Engineer: The target is a bacterial transposase zinc-ribbon domain-containing protein.

Target sequence: MGAKAKFSEGWCYETLREARWPNGTICPYCGQGRVTTHTRFTNTPRHRYLCLDCRRTFSDLTGTPFARTNLPLSTWFFCLQLSGQGLRTSELARELRVKWDTLLYMQRRLTLPLNRPGLIRRLREAAQEIQSE

Starting minibinder: MTLQEYKQKLKEEGKLENFPILGGEDRDEAFELAIKEANGEELSEQEQDDLDDYKEILKIMDAIKKAKANGYKPESFEEFYNQ

A model of the two together, with the target as the first chain:
Amino acid sequence: MGAKAKFSEGWCYETLREARWPNGTICPYCGQGRVTTHTRFTNTPRHRYLCLDCRRTFSDLTGTPFARTNLPLSTWFFCLQLSGQGLRTSELARELRVKWDTLLYMQRRLTLPLNRPGLIRRLREAAQEIQSE
Amino acid sequence: MTLQEYKQKLKEEGKLENFPILGGEDRDEAFELAIKEANGEELSEQEQDDLDDYKEILKIMDAIKKAKANGYKPESFEEFYNQ
């Protein structure tokens, strides 16, 4: 099988959670670790949380470049997997099945500094370790 | 300013309907931060970082809009973003 790996949403969210919070979930608004899962629908890929200190809710995407878009997290992971291969914009957009303007948006978001240094690097490494067959 | 007024302002500026990838559950939270700033309310450090991130999204969208208006279709990411 020579096709590139196709990420499930579940795997992507678990990978994101492990990369963000290896020692337990941290509220992105106040920095405290006293959080609970806001819902009991544990069979959904994305989880939501309530911070018991500042009482704000947040999700697995809050404070990441993946927030505030309709793009599936798997599309972001494919972008990370293919990053650095020197593909032209049209080629990468075709592989990700997005329009070129969407790709440019994604690439810019992935190259800007985040207040969580190293997250994107760890996610890229995880995405690239999955080998297509 | 209310959330509805802010959204109407973005719509009139072409920023809401012309950004089809701007969405998701955190979108309205970013709008609320912009409204807090406009009202002169204090933001925490994380809220300020989040607002700055939202403003960067707007800059990216504007740059893409200008490129599309000029018929520019780059062949690489670096070509587009190297100024």

Analyst: All the structures and outcomes here come from computation, not from experiment.

Engineer: The first round is K68E. The binder's Lys68, in helix 4, rests against the target's Trp100 and forms a salt bridge with its Asp101. What does reversing the charge do?

Analyst: Predicted binding is about the same, so the starting sequence remains the working design. Glu68 still touches Trp100 but puts a negative charge beside Asp101. That should be unfavorable, and the contacts don't explain why it is tolerated.

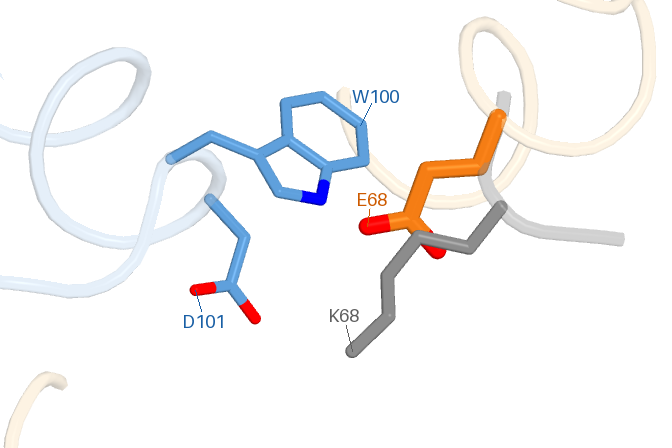
K68E beside the target's Trp100 and Asp101, with the old side chain gray, the new one orange and target residues blue. Only one of the repeated predictions is pictured each time, with dashes for its possible hydrogen bonds; only those that persist from model to model count as bonds in the text.

Engineer: What about R27F? The binder's Arg27, in helix 3, only grazes the target's Arg68.

Analyst: It comes out level in silico and isn't kept. The new ring lies against the target's Arg68, while the binder's Glu25 loses its salt bridge to the target's Arg46. Gains and losses may cancel.

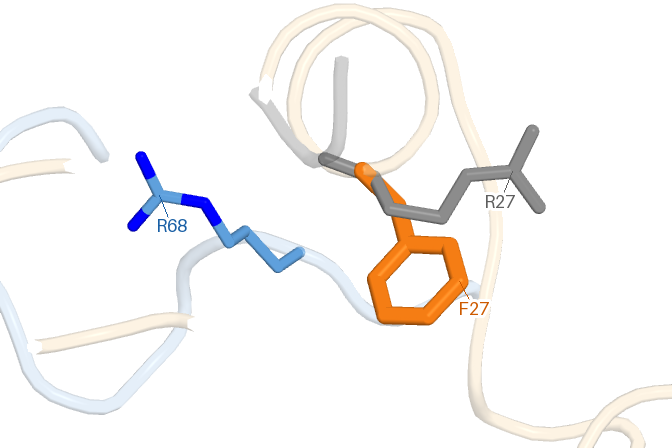
R27F with the target's Arg68.

Engineer: Next is Q46D, in helix 4, where the binder's glutamine leans on the target's Pro28 and Tyr29.

Analyst: Predicted binding hardly moves, and glutamine stays. Asp46 touches the target's Tyr29 and Arg56, but the binder's Glu47 no longer pairs with that arginine. One acid seems simply to replace another near it.

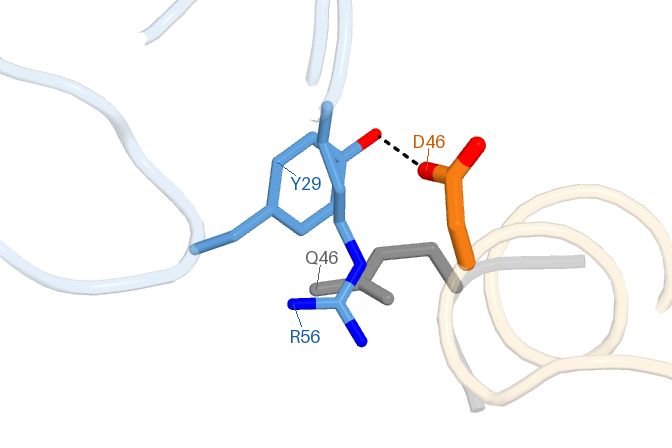
Q46D with the target's Tyr29 and Arg56, the old binder overlaid on the new pose.

Engineer: The binder's Ile64, also in helix 4, sits against Asp101, Leu104 and Tyr105 on a target helix. How does I64F fare?

Analyst: It underperforms in silico, so we keep isoleucine. Phenylalanine reaches the same residues, but the binder's Lys68 comes away from the target's Trp100. The ring is probably too bulky for this spot and disturbs the packing next door.

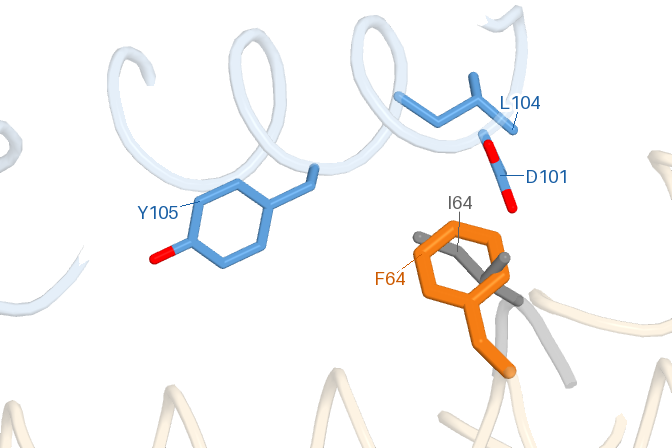
I64F with the target's Asp101, Leu104 and Tyr105.

Engineer: And P74L? The binder's Pro74, in the loop after helix 4, touches the target's Trp100 and Leu104.

Analyst: It makes no real difference in silico and is set aside. Leucine keeps both partners, although the binder's Lys73 loses touch with Trp100. Either nonpolar side chain appears able to cover this patch.

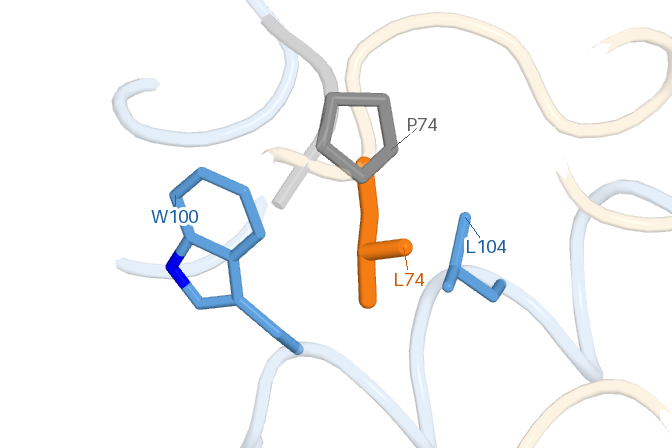
P74L with the target's Trp100 and Leu104.

Engineer: Now D53V. The binder's Asp53, in helix 4, forms salt bridges with the target's Arg68 and Arg109.

Analyst: Binding is predicted to hold steady, and the working design doesn't change. Valine gives up those bridges and settles against the target's Leu114. The hydrophobic contact may compensate, since exposed salt bridges often contribute little once the cost of shedding water is counted.

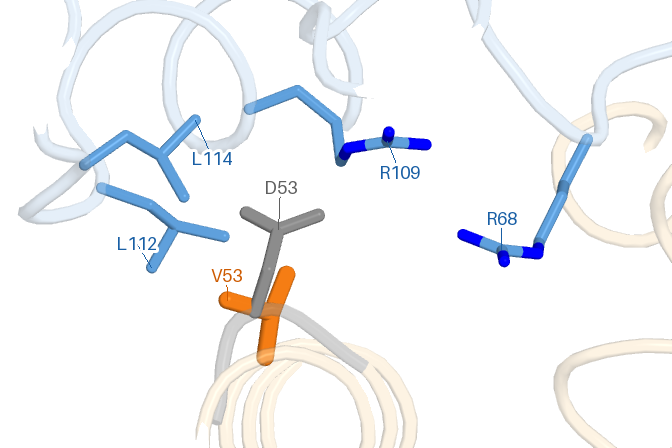
D53V with the target's Arg68, Arg109, Leu112 and Leu114.

Engineer: What happens with A63I? The binder's Ala63 is in helix 4 and has no consistent contact with the target.

Analyst: This swap is predicted to boost binding, and it joins the working design. Ile63 has no consistent target contact either. Elsewhere, the binder's Phe19 now meets the target's Asp101, and its Asp26 leaves the target's Ala67. The larger side chain might adjust the binder's own packing, but the contacts give no clear cause.

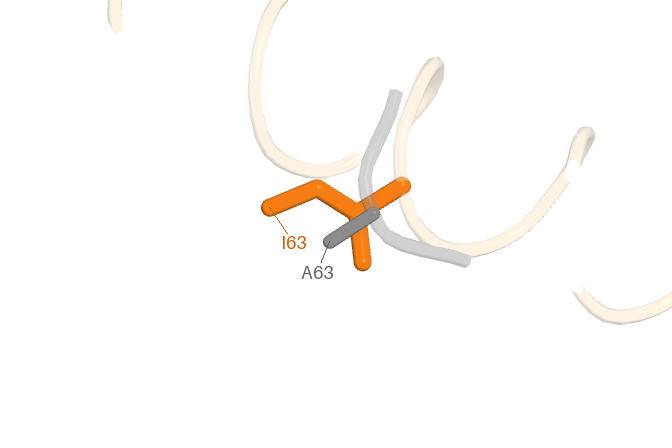
A63I, with no target residue near enough to draw.

Engineer: On that background, take D53E. The binder's Asp53 again starts out paired with the target's Arg68 and Arg109.

Analyst: It underperforms in silico by a wide margin, so aspartate stays. Glu53 pairs only with Arg109, and the binder's Ile57 also loses contact with the target's Arg68. The missing bridge is unlikely to be the whole reason, because valine did without it in the earlier background. More likely, the longer side chain fits poorly where shorter ones are accommodated.

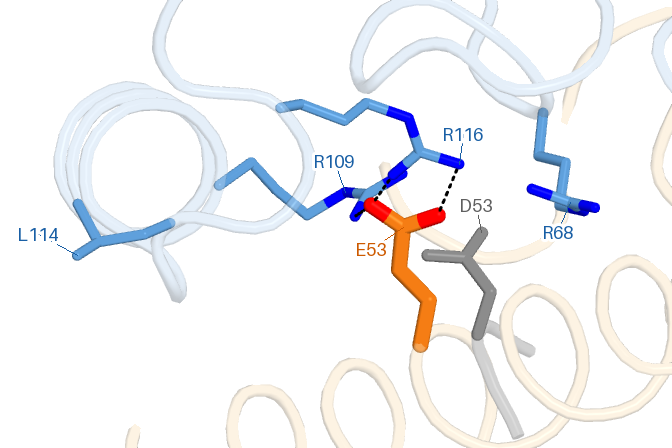
D53E with the target's Arg68, Arg109, Leu114 and Arg116.

Engineer: Then K65N, in helix 4. The binder's Lys65 has no lasting contact with the target.

Analyst: The variant outperforms the working design in silico and replaces it, so we now carry A63I/K65N. Asn65 makes no lasting contact either. The binder's Ile21 gains the target's Thr69, and its Asp26 touches the target's Ala67 and makes a backbone hydrogen bond with the target's Arg68. Other contacts disappear, including the hydrogen bond from the binder's Gly24 to the target's Asn70. The benefit looks indirect, and its source is unclear.

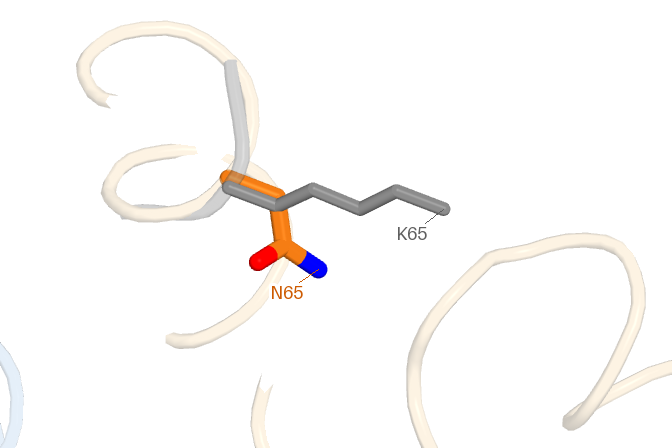
K65N, with no target residue close enough to show.

Engineer: How about F80L? The binder's Phe80, in helix 5, lies against the target's Leu104.

Analyst: That is predicted to diminish binding, and we drop it. Leucine scarcely reaches Leu104, and the binder's Glu75 and Ser76 lose their backbone hydrogen bonds with the target's Thr89. The full ring probably both fills the space and supports the preceding loop.

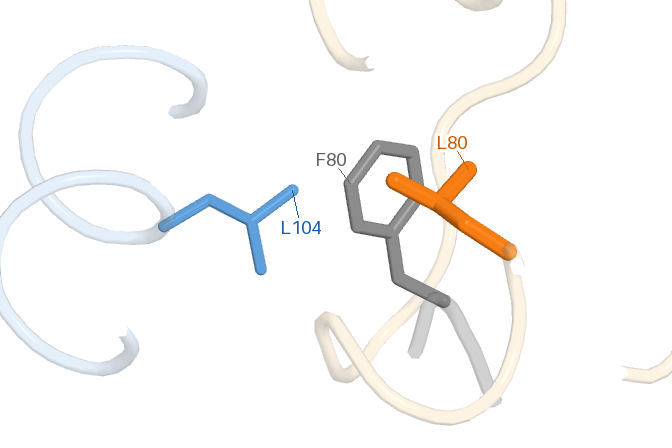
F80L with the target's Leu104.

Engineer: F19Y adds a hydroxyl in helix 2, where the binder's Phe19 contacts the target's Asp101 and Tyr105.

Analyst: Tyrosine underperforms in silico, so phenylalanine remains. Tyr19 leaves both partners for the target's Asn70, and the binder's Ile21 loses its hold on the target's Thr69, Asn70 and Leu71. New contacts form nearby, but the hydroxyl seems to push this segment into a less favorable arrangement.

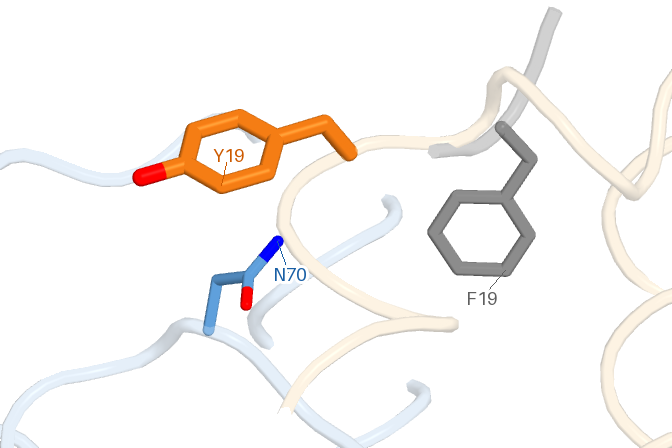
F19Y with the target's Asn70, the old binder superposed on the new pose.

Engineer: What does D26T do? In helix 3, the binder's Asp26 nestles against the target's Ala67 and Arg68, with a backbone hydrogen bond to the latter.

Analyst: It is predicted to diminish binding sharply and isn't carried forward. Threonine only brushes the target's Arg46 and Arg68. It lacks the negative charge that suits this basic surface, and its branched shape may keep it from sitting as closely against the loop.

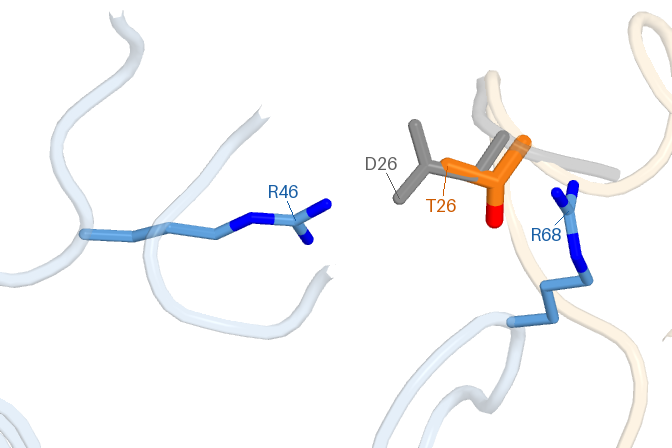
D26T with the target's Arg46 and Arg68, the old binder laid over the new pose.

Engineer: Next, G23N. The binder's Gly23, in the loop before helix 3, hydrogen-bonds backbone to backbone with the target's Arg68 and Thr69.

Analyst: The variant underperforms badly in silico, so glycine stays. Asn23 loses those bonds and makes only glancing contact with the target's Arg68 and Asn70. With no side chain, glycine probably lets the backbones approach more closely than asparagine can.

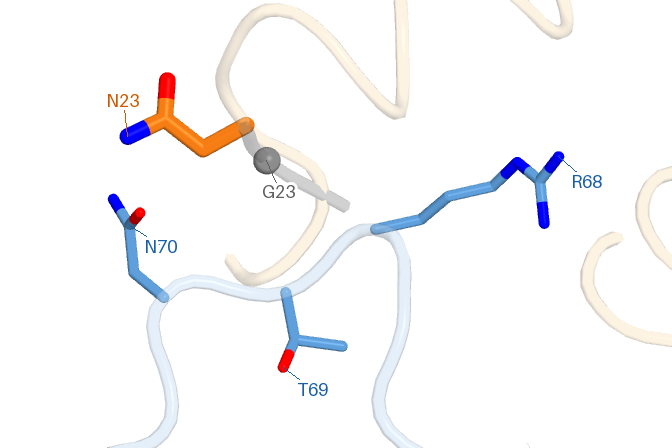
G23N with the target's Arg68, Thr69 and Asn70.

Engineer: Now K68E on the A63I/K65N background. Here the binder's Lys68 touches the target's Trp100 and Asp101, and forms a salt bridge with the aspartate.

Analyst: This time it is predicted to diminish binding greatly, and lysine is retained. Glu68 again sits near the like-charged Asp101, but now it also loses Trp100. Repulsion may cost more without that packing to offset it. A swap that is neutral in one background need not be neutral in another.

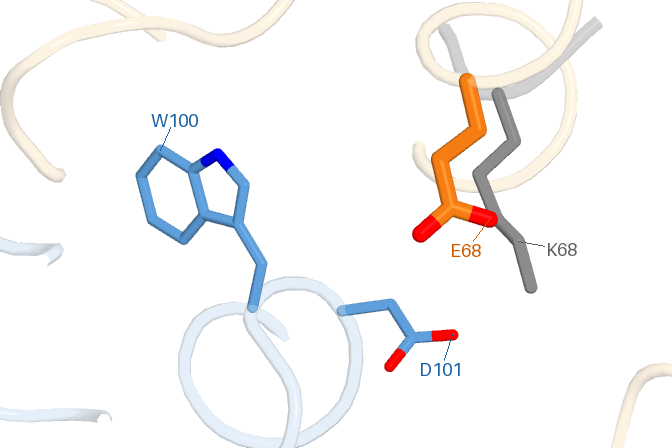
K68E with the target's Trp100 and Asp101.

Engineer: And F77N? The binder's Phe77, in helix 5, rests on the target's Gln107 and Arg108.

Analyst: It underperforms in silico and is left out. Asn77 hydrogen-bonds to the target's Thr89 but gives up the ring's contacts. A small polar group apparently cannot replace a broad surface lying along those long side chains.

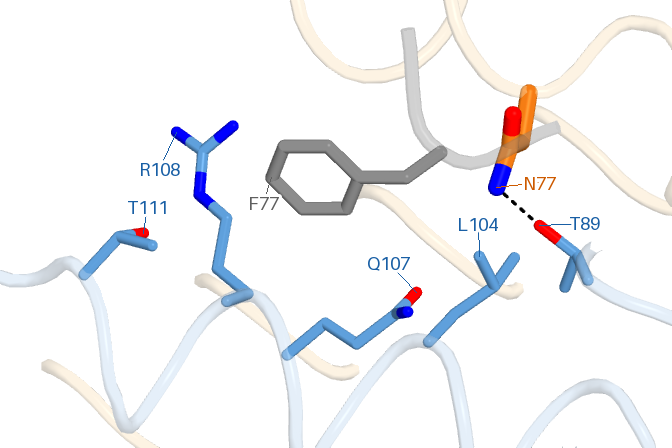
F77N with the target's Thr89, Leu104, Gln107, Arg108 and Thr111.

Engineer: What about P20R? The binder's Pro20, in helix 2, has a backbone hydrogen bond with the target's Asn70.

Analyst: Arginine is predicted to boost binding and enters the working design. It keeps that bond and adds a salt bridge to the target's Asp101, though it also approaches the target's positively charged Lys99. The binder's Asp26 and Glu29 gain bridges to the target's Arg68, and its Glu45 gains one to the target's Arg56. Some contacts go, including the bond between the binder's Gly23 and the target's Thr69, but the improved charge pairing probably outweighs the losses.

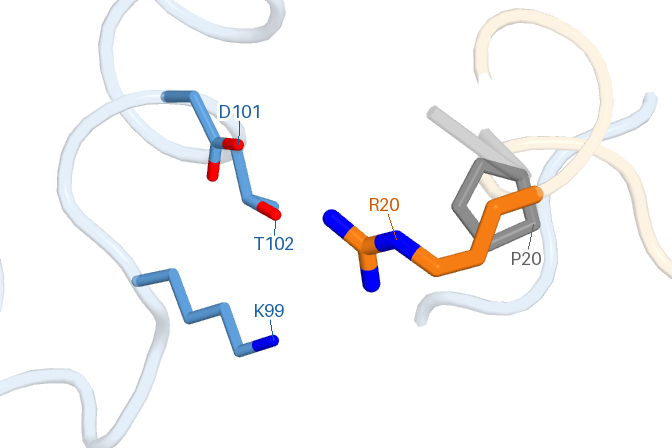
P20R with the target's Lys99, Asp101 and Thr102.

Engineer: Which design comes out best overall?

Analyst: The one carrying P20R/A63I/K65N. It far outperforms the starting design in silico, and its interface is predicted with confidence.

Final sequence: MTLQEYKQKLKEEGKLENFRILGGEDRDEAFELAIKEANGEELSEQEQDDLDDYKEILKIMDIINKAKANGYKPESFEEFYNQ

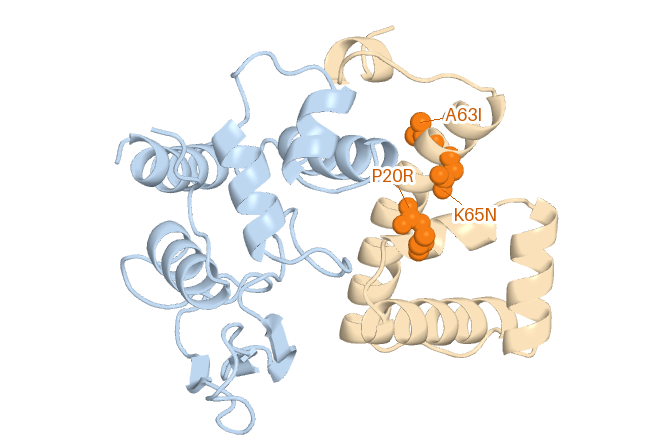
The whole final complex, with the target pale blue, the binder pale orange and the side chains that differ from the start as orange spheres.

Engineer: So what does this target want from a binder?

Analyst: The predictions favor nonpolar cover for the target helix bearing Leu104, Tyr105 and Arg108. The binder supplies it with Ile21, Ile57, Ile60, Met61 and Ile64, plus the rings of Phe77, Phe80 and Tyr81. Size matters, with isoleucine preferred to phenylalanine at binder position 64, and phenylalanine preferred to the smaller residues tried at 77 and 80.

At the target's loop from Arg68 to Asn70, they favor close backbone contact, with glycine at binder position 23 and aspartate at 26. The binder's Glu29, Asp50 and Asp53 also pair with that arginine, although valine is tolerated at 53 in the starting design. Near the target's Asp101, they favor positive side chains at binder positions 20 and 68. Isoleucine at 63 and asparagine at 65 are preferred too, apparently for indirect reasons.

On these predictions, the things to avoid in the binder are asparagine at 23, threonine at 26, the longer acid at 53, an added hydroxyl at 19 and, in the improved background, a negative charge at 68.